Changing a minibinder against a HEAT repeat protein

The target was a HEAT repeat domain-containing protein from Spirurina, possibly just one domain of it.

Target sequence: MAAVGHLRKDLITCYIYLLEHENDHSRKGACRALGVLNSGRSLDALAFVAANDPVLSVREEAIQALHKMGHDIDDLANFETTKI

Starting binder: PSEEIITIAELLSKLFDKYGDNAADVVVDIIIIVIDNGDGDDEDKELTEEIVEDIIERIKKKYDDMDDDFVRLLRKLAEVLVRALNSRDDEDD

Backbone model:
Amino acid sequence: MAAVGHLRKDLITCYIYLLEHENDHSRKGACRALGVLNSGRSLDALAFVAANDPVLSVREEAIQALHKMGHDIDDLANFETTKI
Amino acid sequence: PSEEIITIAELLSKLFDKYGDNAADVVVDIIIIVIDNGDGDDEDKELTEEIVEDIIERIKKKYDDMDDDFVRLLRKLAEVLVRALNSRDDEDD
């Protein structure tokens, strides 16, 4: 039981790092994985990607991941914040 | 993050880079199956190979057109994840 929680936590960490990867396929795969893993730790990062990623399909994947987690990007409100 | 986390992230990135969208869905499915099976695991070592084989079989049913090299990388990913689970499970009951 605890071991599964630790692995899930580590995978979430791995995928959050991949959201900043140079390769758009890696960022897109990370978005999809984070939507399925459904952790509050990923919300800010996914919201940023949904608003700001240069690749449309990555932005779309981040939006879908947030919706799968029960969130709308408008509710997360940090998309347009310039710093923070 | 630990070296294990970095190693897993690099393997995931390689899969996504080489196989694109085909890898994204498949890798997610593998991760969920590993997490679900680990949650009910009885600490049986034979379950590791059975879990990996079940993962690959389920993936092949869902994604019919998979390259043999892709399947080998997916199996390696599944093995690494299951072994990571078992390592953590051995630390505490």
């Amino acid at each position: 039981m605890a071991a599964v929680g630790h692995l899930r936590k580590d995978l979430i960490t791995c995928y959050i790092y991949l959201l900043e990867h140079e390769n758009d396929h890696s960022r897109k795969g990370a978005c999809r994985a984070l939507g399925v893993l459904n952790s509050g730790r990923s919300l800010d990062a996914l919201a940023f990607v949904a608003a700001n990623d240069p690749v449309l399909s990555v932005r779309e994947e981040a939006i879908q991941a947030l919706h799968k987690m029960g969130h709308d990007i408008d509710d997360l409100a940090n998309f347009e914040t310039t710093k923070i | 993050p630990s070296e294990e986390i970095i190693t897993i992230a690099e393997l995931l990135s390689k899969l996504f880079d080489k196989y694109g969208d085909n890898a994204a869905d498949v890798v997610v499915d593998i991760i969920i199956i590993v997490i679900d099976n680990g949650d009910g695991d009885d600490e049986d070592k034979e379950l590791t190979e059975e879990i990996v084989e079940d993962i690959i079989e389920r993936i092949k049913k869902k994604y019919d057109d998979m390259d043999d090299d892709f399947v080998r990388l997916l199996r390696k990913l599944a093995e690494v994840l299951v072994r990571a689970l078992n390592s953590r499970d051995d630390e505490d009951d």

Every structure and binding outcome here was computed rather than measured.

1. Gly20Thr scored far below the starting design. Gly20 sat in a binder loop, only grazing target His25, and the candidate could not be placed on the target with confidence. That slight contact hardly explains the drop, but glycine allows backbone angles that threonine resists, so the turn may have depended on it.

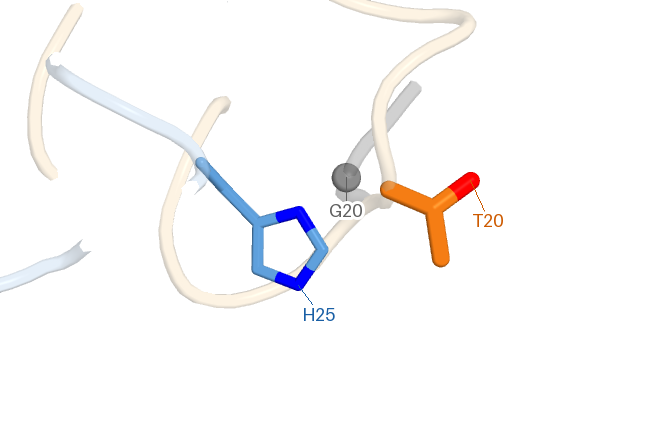
Gly20Thr laid onto the earlier pose near target His25, with the old side chain in gray, the new one in orange and target residues in blue. These views use one predicted model apiece and draw its polar contacts as dashes; the description keeps to bonds found in a majority of the models.

2. With Ile31Leu, the binder was expected to be much weaker than the starting design. Ile31, on binder helix 2, had packed against target Leu11 and Tyr15, whereas leucine gave no reliable pose. The two side chains are equally large and similarly hydrophobic, which suggests that the position of the branch mattered here.

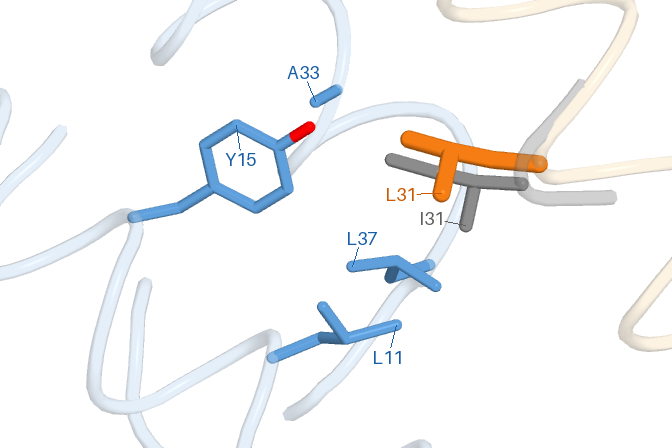
Ile31Leu with target Leu11, Tyr15, Ala33 and Leu37.

3. Val27Trp scored below the starting design, which remained the current lead. Val27, also on helix 2, only brushed target Tyr15. With tryptophan the binding arrangement became uncertain, perhaps because there was too little room for a large, rigid ring.

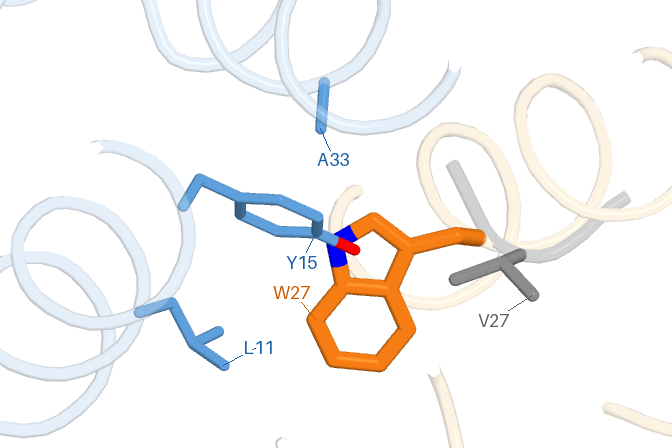
Val27Trp laid onto the earlier pose, with target Leu11, Tyr15 and Ala33.

4. Phe16Ala was expected to be a stronger binder and became the current lead. On binder helix 1, phenylalanine had lain against target Tyr15, His25, Ser26 and Gly29, while alanine kept only His25 and Ser26. Giving up contacts can help if a bulky group crowds its neighbors, and the methyl group may have let the helix settle more comfortably against this partly polar patch.

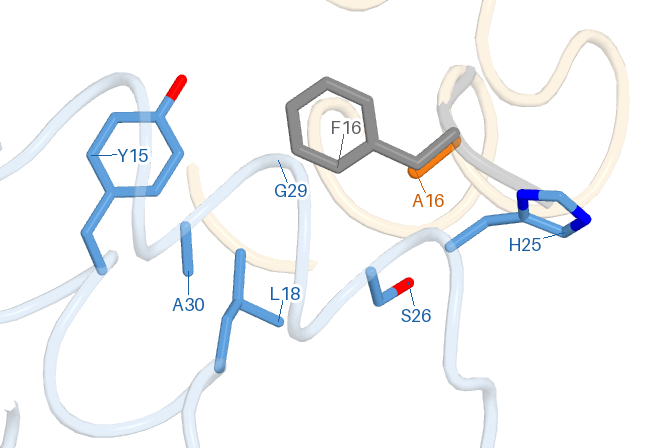
Phe16Ala with target Tyr15, His25, Ser26 and Gly29.

5. Ile8Leu scored about level with the current lead and was not kept. This helix 1 position went from skimming target Leu11 to packing against it, but neighboring binder Ala9 lost its contact with target Cys14. The gain and the loss may have canceled out.

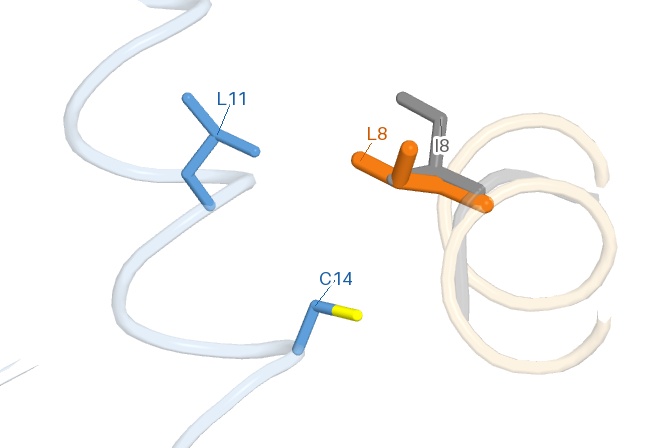
Ile8Leu with target Leu11 and Cys14.

6. Ala84Ser and Leu85Val together left predicted binding about the same, and neither was retained. On binder helix 4, position 84 barely reached target Leu7 as either residue. Leu85 had covered target Ala3, Val4 and Leu7, and the shorter valine held only Leu7, suggesting some slack in this part of the interface.

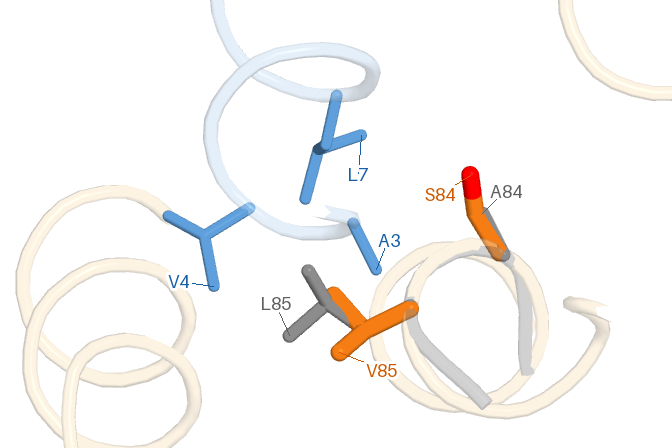
Ala84Ser and Leu85Val with target Ala3, Val4 and Leu7.

7. Ile35Leu scored above the current lead and replaced it, carrying Ala16 along. In the previous lead, this helix 2 isoleucine had made only glancing contact with target Val4, Leu11 and Leu37. Leucine packed against target Val4, Leu7 and Arg8. Branching farther from the backbone probably helped it reach that surface, where even arginine offers a nonpolar stem.

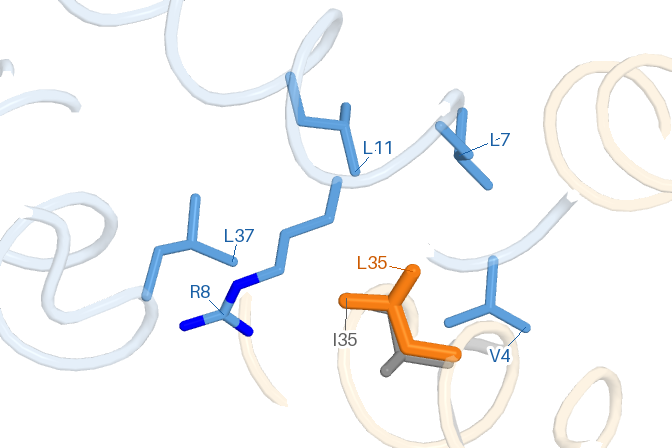
Ile35Leu with target Val4, Leu7, Arg8, Leu11 and Leu37.

8. For Arg88His, the score was essentially unchanged, so the current lead stayed. Arg88 on helix 4 had rested on target Ala3, and histidine kept that contact while adding target His6. The extra packing brought no evident benefit, but arginine's length and charge also seemed dispensable.

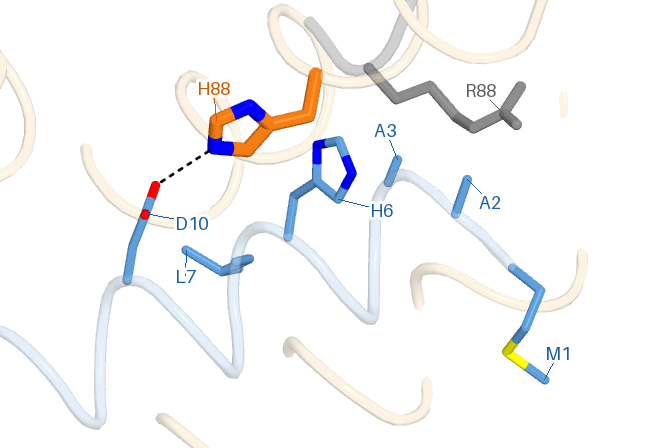
Arg88His with target Ala3, His6, Leu7 and Asp10.

9. Combining Asp25Asn with Arg88His gave a candidate expected to bind more weakly than the current lead. Asp25, on helix 2, had formed a salt bridge with target Arg32, which neutral asparagine replaced with a hydrogen bond and packing. His88 again touched target Ala3 and His6. Since Arg88His alone had made little difference, the lost charge pairing was the likely cause.

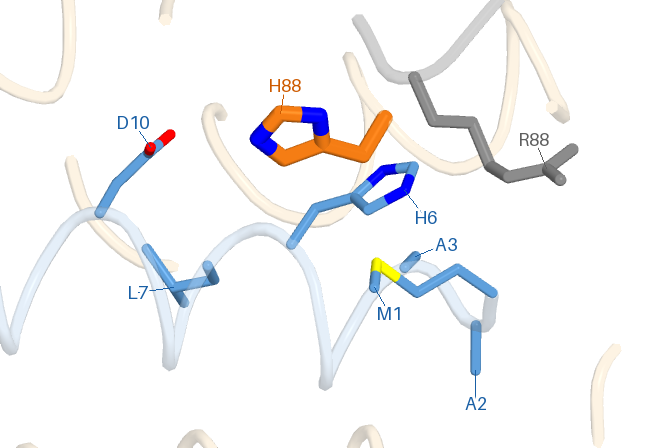
Arg88His in the candidate that also carried Asp25Asn, with target Ala3, His6 and Asp10.

10. The pair Ile5Leu and Leu12Phe scored far below the current lead. On helix 1, Ile5 had packed against target Asp10 and Cys14, but leucine kept only Asp10. Phe12 retained the contacts of Leu12 with target Tyr15 and Leu18 and added Ser26 and Gly29.

Elsewhere, binder Ala9 gained target Leu18, while binder Ala16, Asp17 and Ile31 lost target Ser26, Asn23 and Leu11, respectively. This suggests that the binder shifted in its seat, although neither change could be blamed individually.

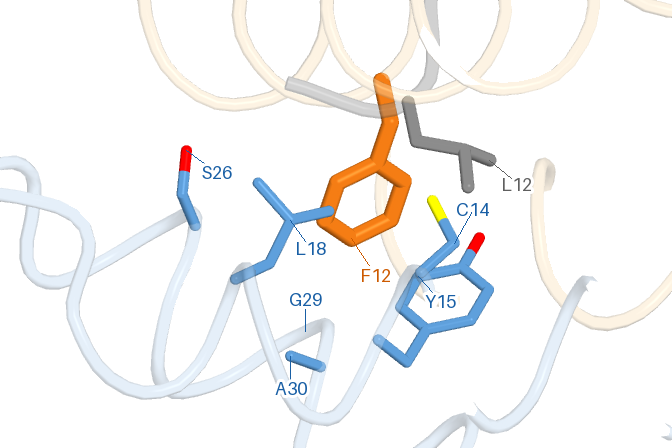
Leu12Phe with target Tyr15, Leu18, Ser26 and Gly29.

11. Leu12Lys was expected to be a far weaker binder than the current lead. Leucine had nestled against target Tyr15 and Leu18, and lysine yielded no dependable model of the complex. Placing a charge in that hydrophobic contact would probably strip it of water without providing a partner.

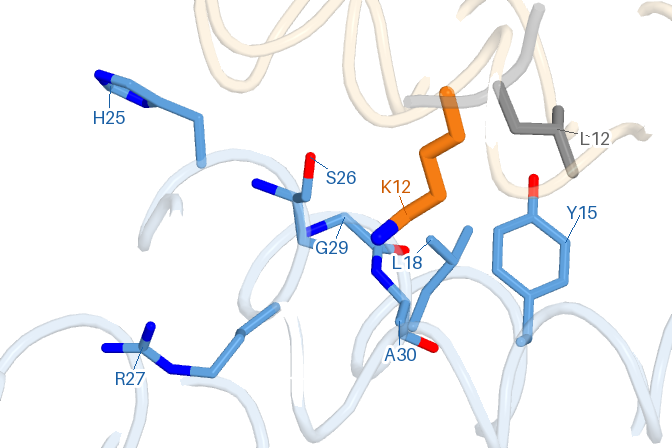
Leu12Lys laid onto the earlier pose, with target Tyr15, Leu18 and Ser26.

12. Glu91Ile scored much like the current lead and was set aside. Glu91, in the binder's C-terminal tail, had touched target His6, while isoleucine made no lasting contact with the target. The original contact apparently contributed little.

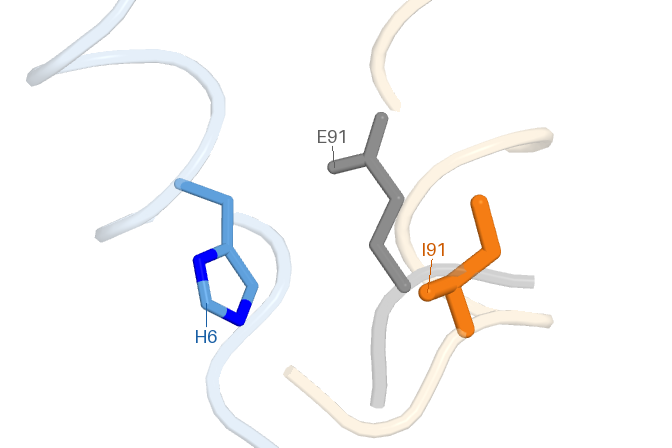
Glu91Ile with target His6.

13. Glu91Tyr also made no clear difference to predicted binding, leaving the current lead in place. Tyrosine lost the contact with target His6 and found no steady replacement, though binder Asp39 picked up target Val4. The tail was perhaps too mobile for either an aliphatic or an aromatic side chain to matter.

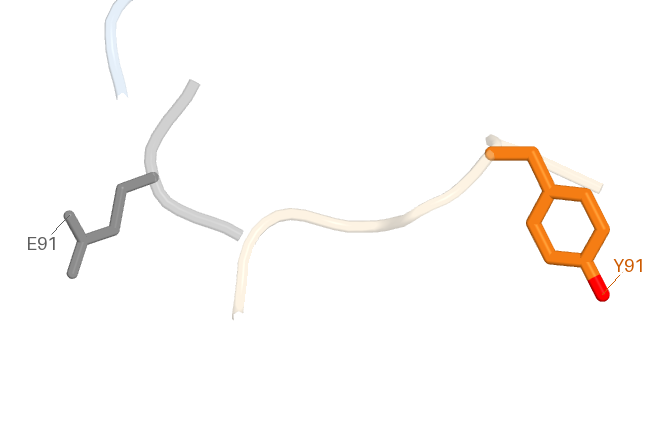
Glu91Tyr, with the old binder laid onto the new pose and no target residue close enough to be drawn.

14. Leu35Pro scored far below the current lead. Where leucine had packed against target Val4, Leu7 and Arg8, proline left no trustworthy pose. It lacks both leucine's reach and the backbone NH used for helical hydrogen bonding, so it may have disrupted helix 2 as well as the contact.

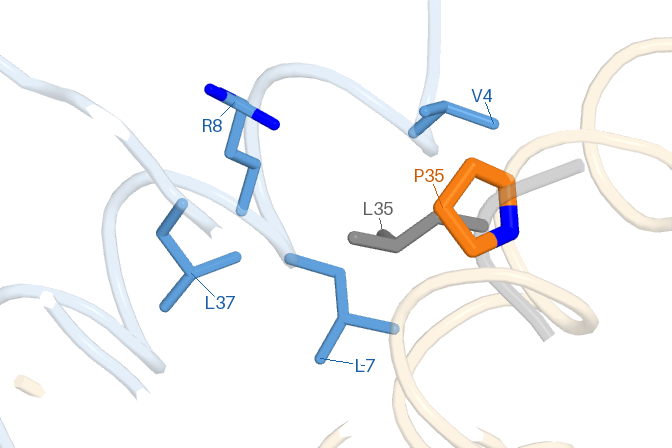
Leu35Pro laid onto the earlier pose, with target Val4, Leu7, Arg8 and Leu37.

15. Ile5Ser with Arg88His was expected to be a much weaker binder than the current lead. Serine still touched target Asp10 and formed a hydrogen bond to it, but lost Cys14. His88 lay against target Ala3 and His6 as before. Because Arg88His alone had been neutral, the loss pointed to position 5, where a hydrogen bond apparently could not replace isoleucine's fit.

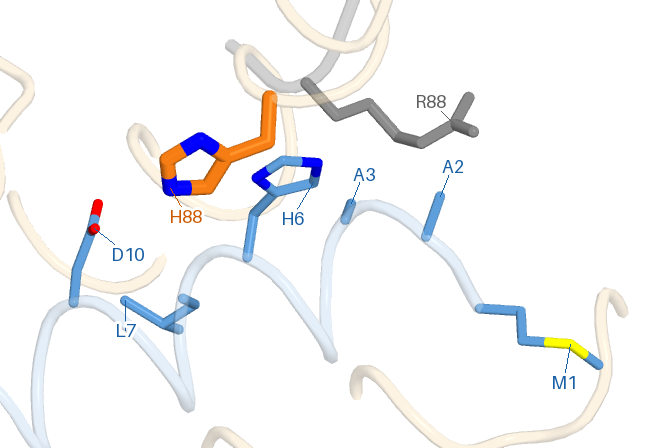
Arg88His in the candidate that also carried Ile5Ser, with target Ala3, His6 and Asp10.

16. Ile5Trp scored far below the current lead. Tryptophan kept the contacts with target Asp10 and Cys14, while binder Asp39 gained target Val4 and binder Leu81 lost target Leu11. These contacts do not fully explain so large a drop. Taken with the leucine and serine candidates, it suggested that position 5 needed isoleucine's particular size and shape, beyond mere hydrophobicity.

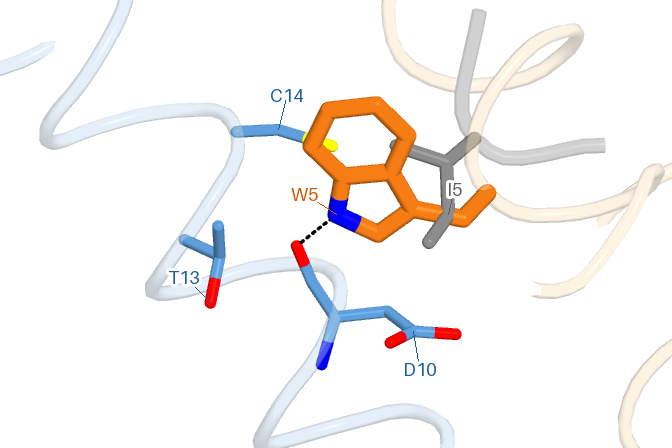
Ile5Trp with target Asp10, Thr13 and Cys14.

17. Asp25Asn plus Leu35Tyr was expected to bind far more weakly than the current lead. No convincing pose remained to show what replaced the salt bridge to target Arg32 or the packing on target Val4, Leu7 and Arg8. The earlier Asp25Asn candidate had fallen less, so tyrosine's bulk may have added a penalty, but Leu35Tyr was never tried alone.

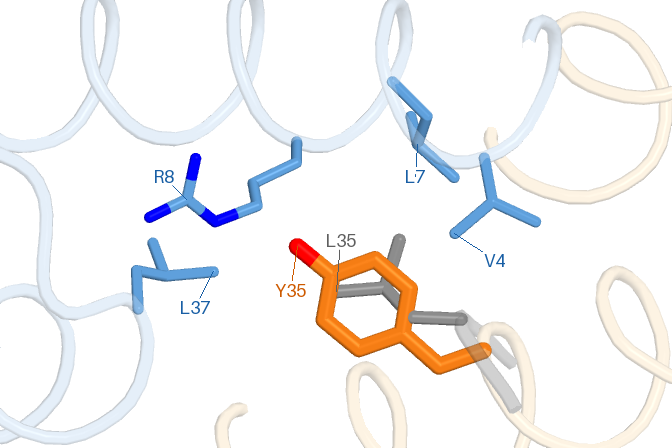
Leu35Tyr laid onto the earlier pose, with target Val4, Leu7, Arg8 and Leu37.

18. Ala9Ile together with Asp41Lys scored above the current lead, and both changes were kept. On helix 1, Ala9 had reached only target Cys14, whereas isoleucine also packed against target Tyr17 and Leu18. Loop position 41 had no steady target contact as either residue. The wider hydrophobic packing was a plausible explanation, but the changes were not separated, and the charge reversal could have contributed.

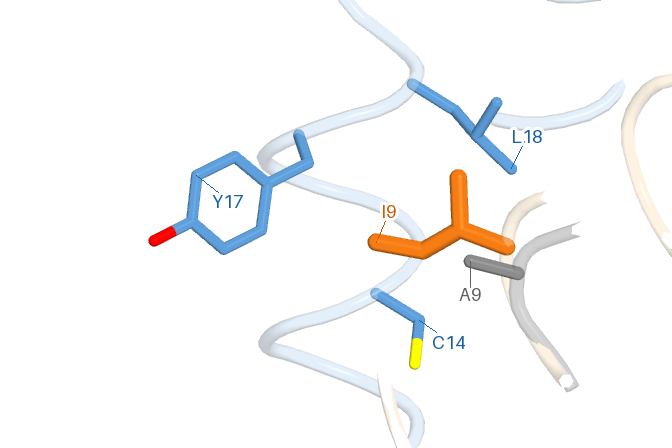
Ala9Ile with target Cys14, Tyr17 and Leu18.

Candidate 18 was the best design overall, carrying Ala9Ile, Phe16Ala, Ile35Leu and Asp41Lys. It scored far above the starting design, and its interface was predicted with confidence.

Final binder: PSEEIITIIELLSKLADKYGDNAADVVVDIIIIVLDNGDGKDEDKELTEEIVEDIIERIKKKYDDMDDDFVRLLRKLAEVLVRALNSRDDEDD

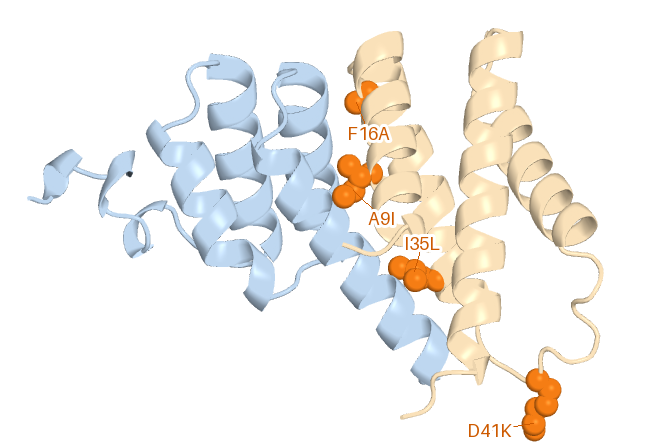
The final complex, with the target in pale blue, the binder in pale orange and side chains that differ from the start as orange spheres.

For this target, the predictions favored closely fitted aliphatic side chains. On binder helix 1, that meant Ile5 against target Asp10 and Cys14, Leu12 against target Tyr15 and Leu18, and probably Ile9 across target Cys14, Tyr17 and Leu18, with a small alanine at position 16 beside target His25 and Ser26. On helix 2, they favored Ile31 against target Leu11 and Tyr15, and Leu35 against target Val4, Leu7 and Arg8. Swapping isoleucine for leucine hurt at 31 and helped at 35, so each site had to be judged by its own shape.

A negative charge at binder position 25, facing target Arg32, also appeared preferable. The final model had further salt bridges from binder Asp21 to target Lys28, which went untested, and from binder Arg88 to target Asp10. Binder Val28 and Ile32 packed on target Val36, and binder Leu81 on target Leu11, but these were never varied. Positions 8, 84, 85, 88 and 91 tolerated the changes tried.

The predictions argued against tryptophan at binder positions 5 or 27, a small polar residue at 5, lysine at 12, threonine in place of Gly20, and proline, or possibly tyrosine, at 35.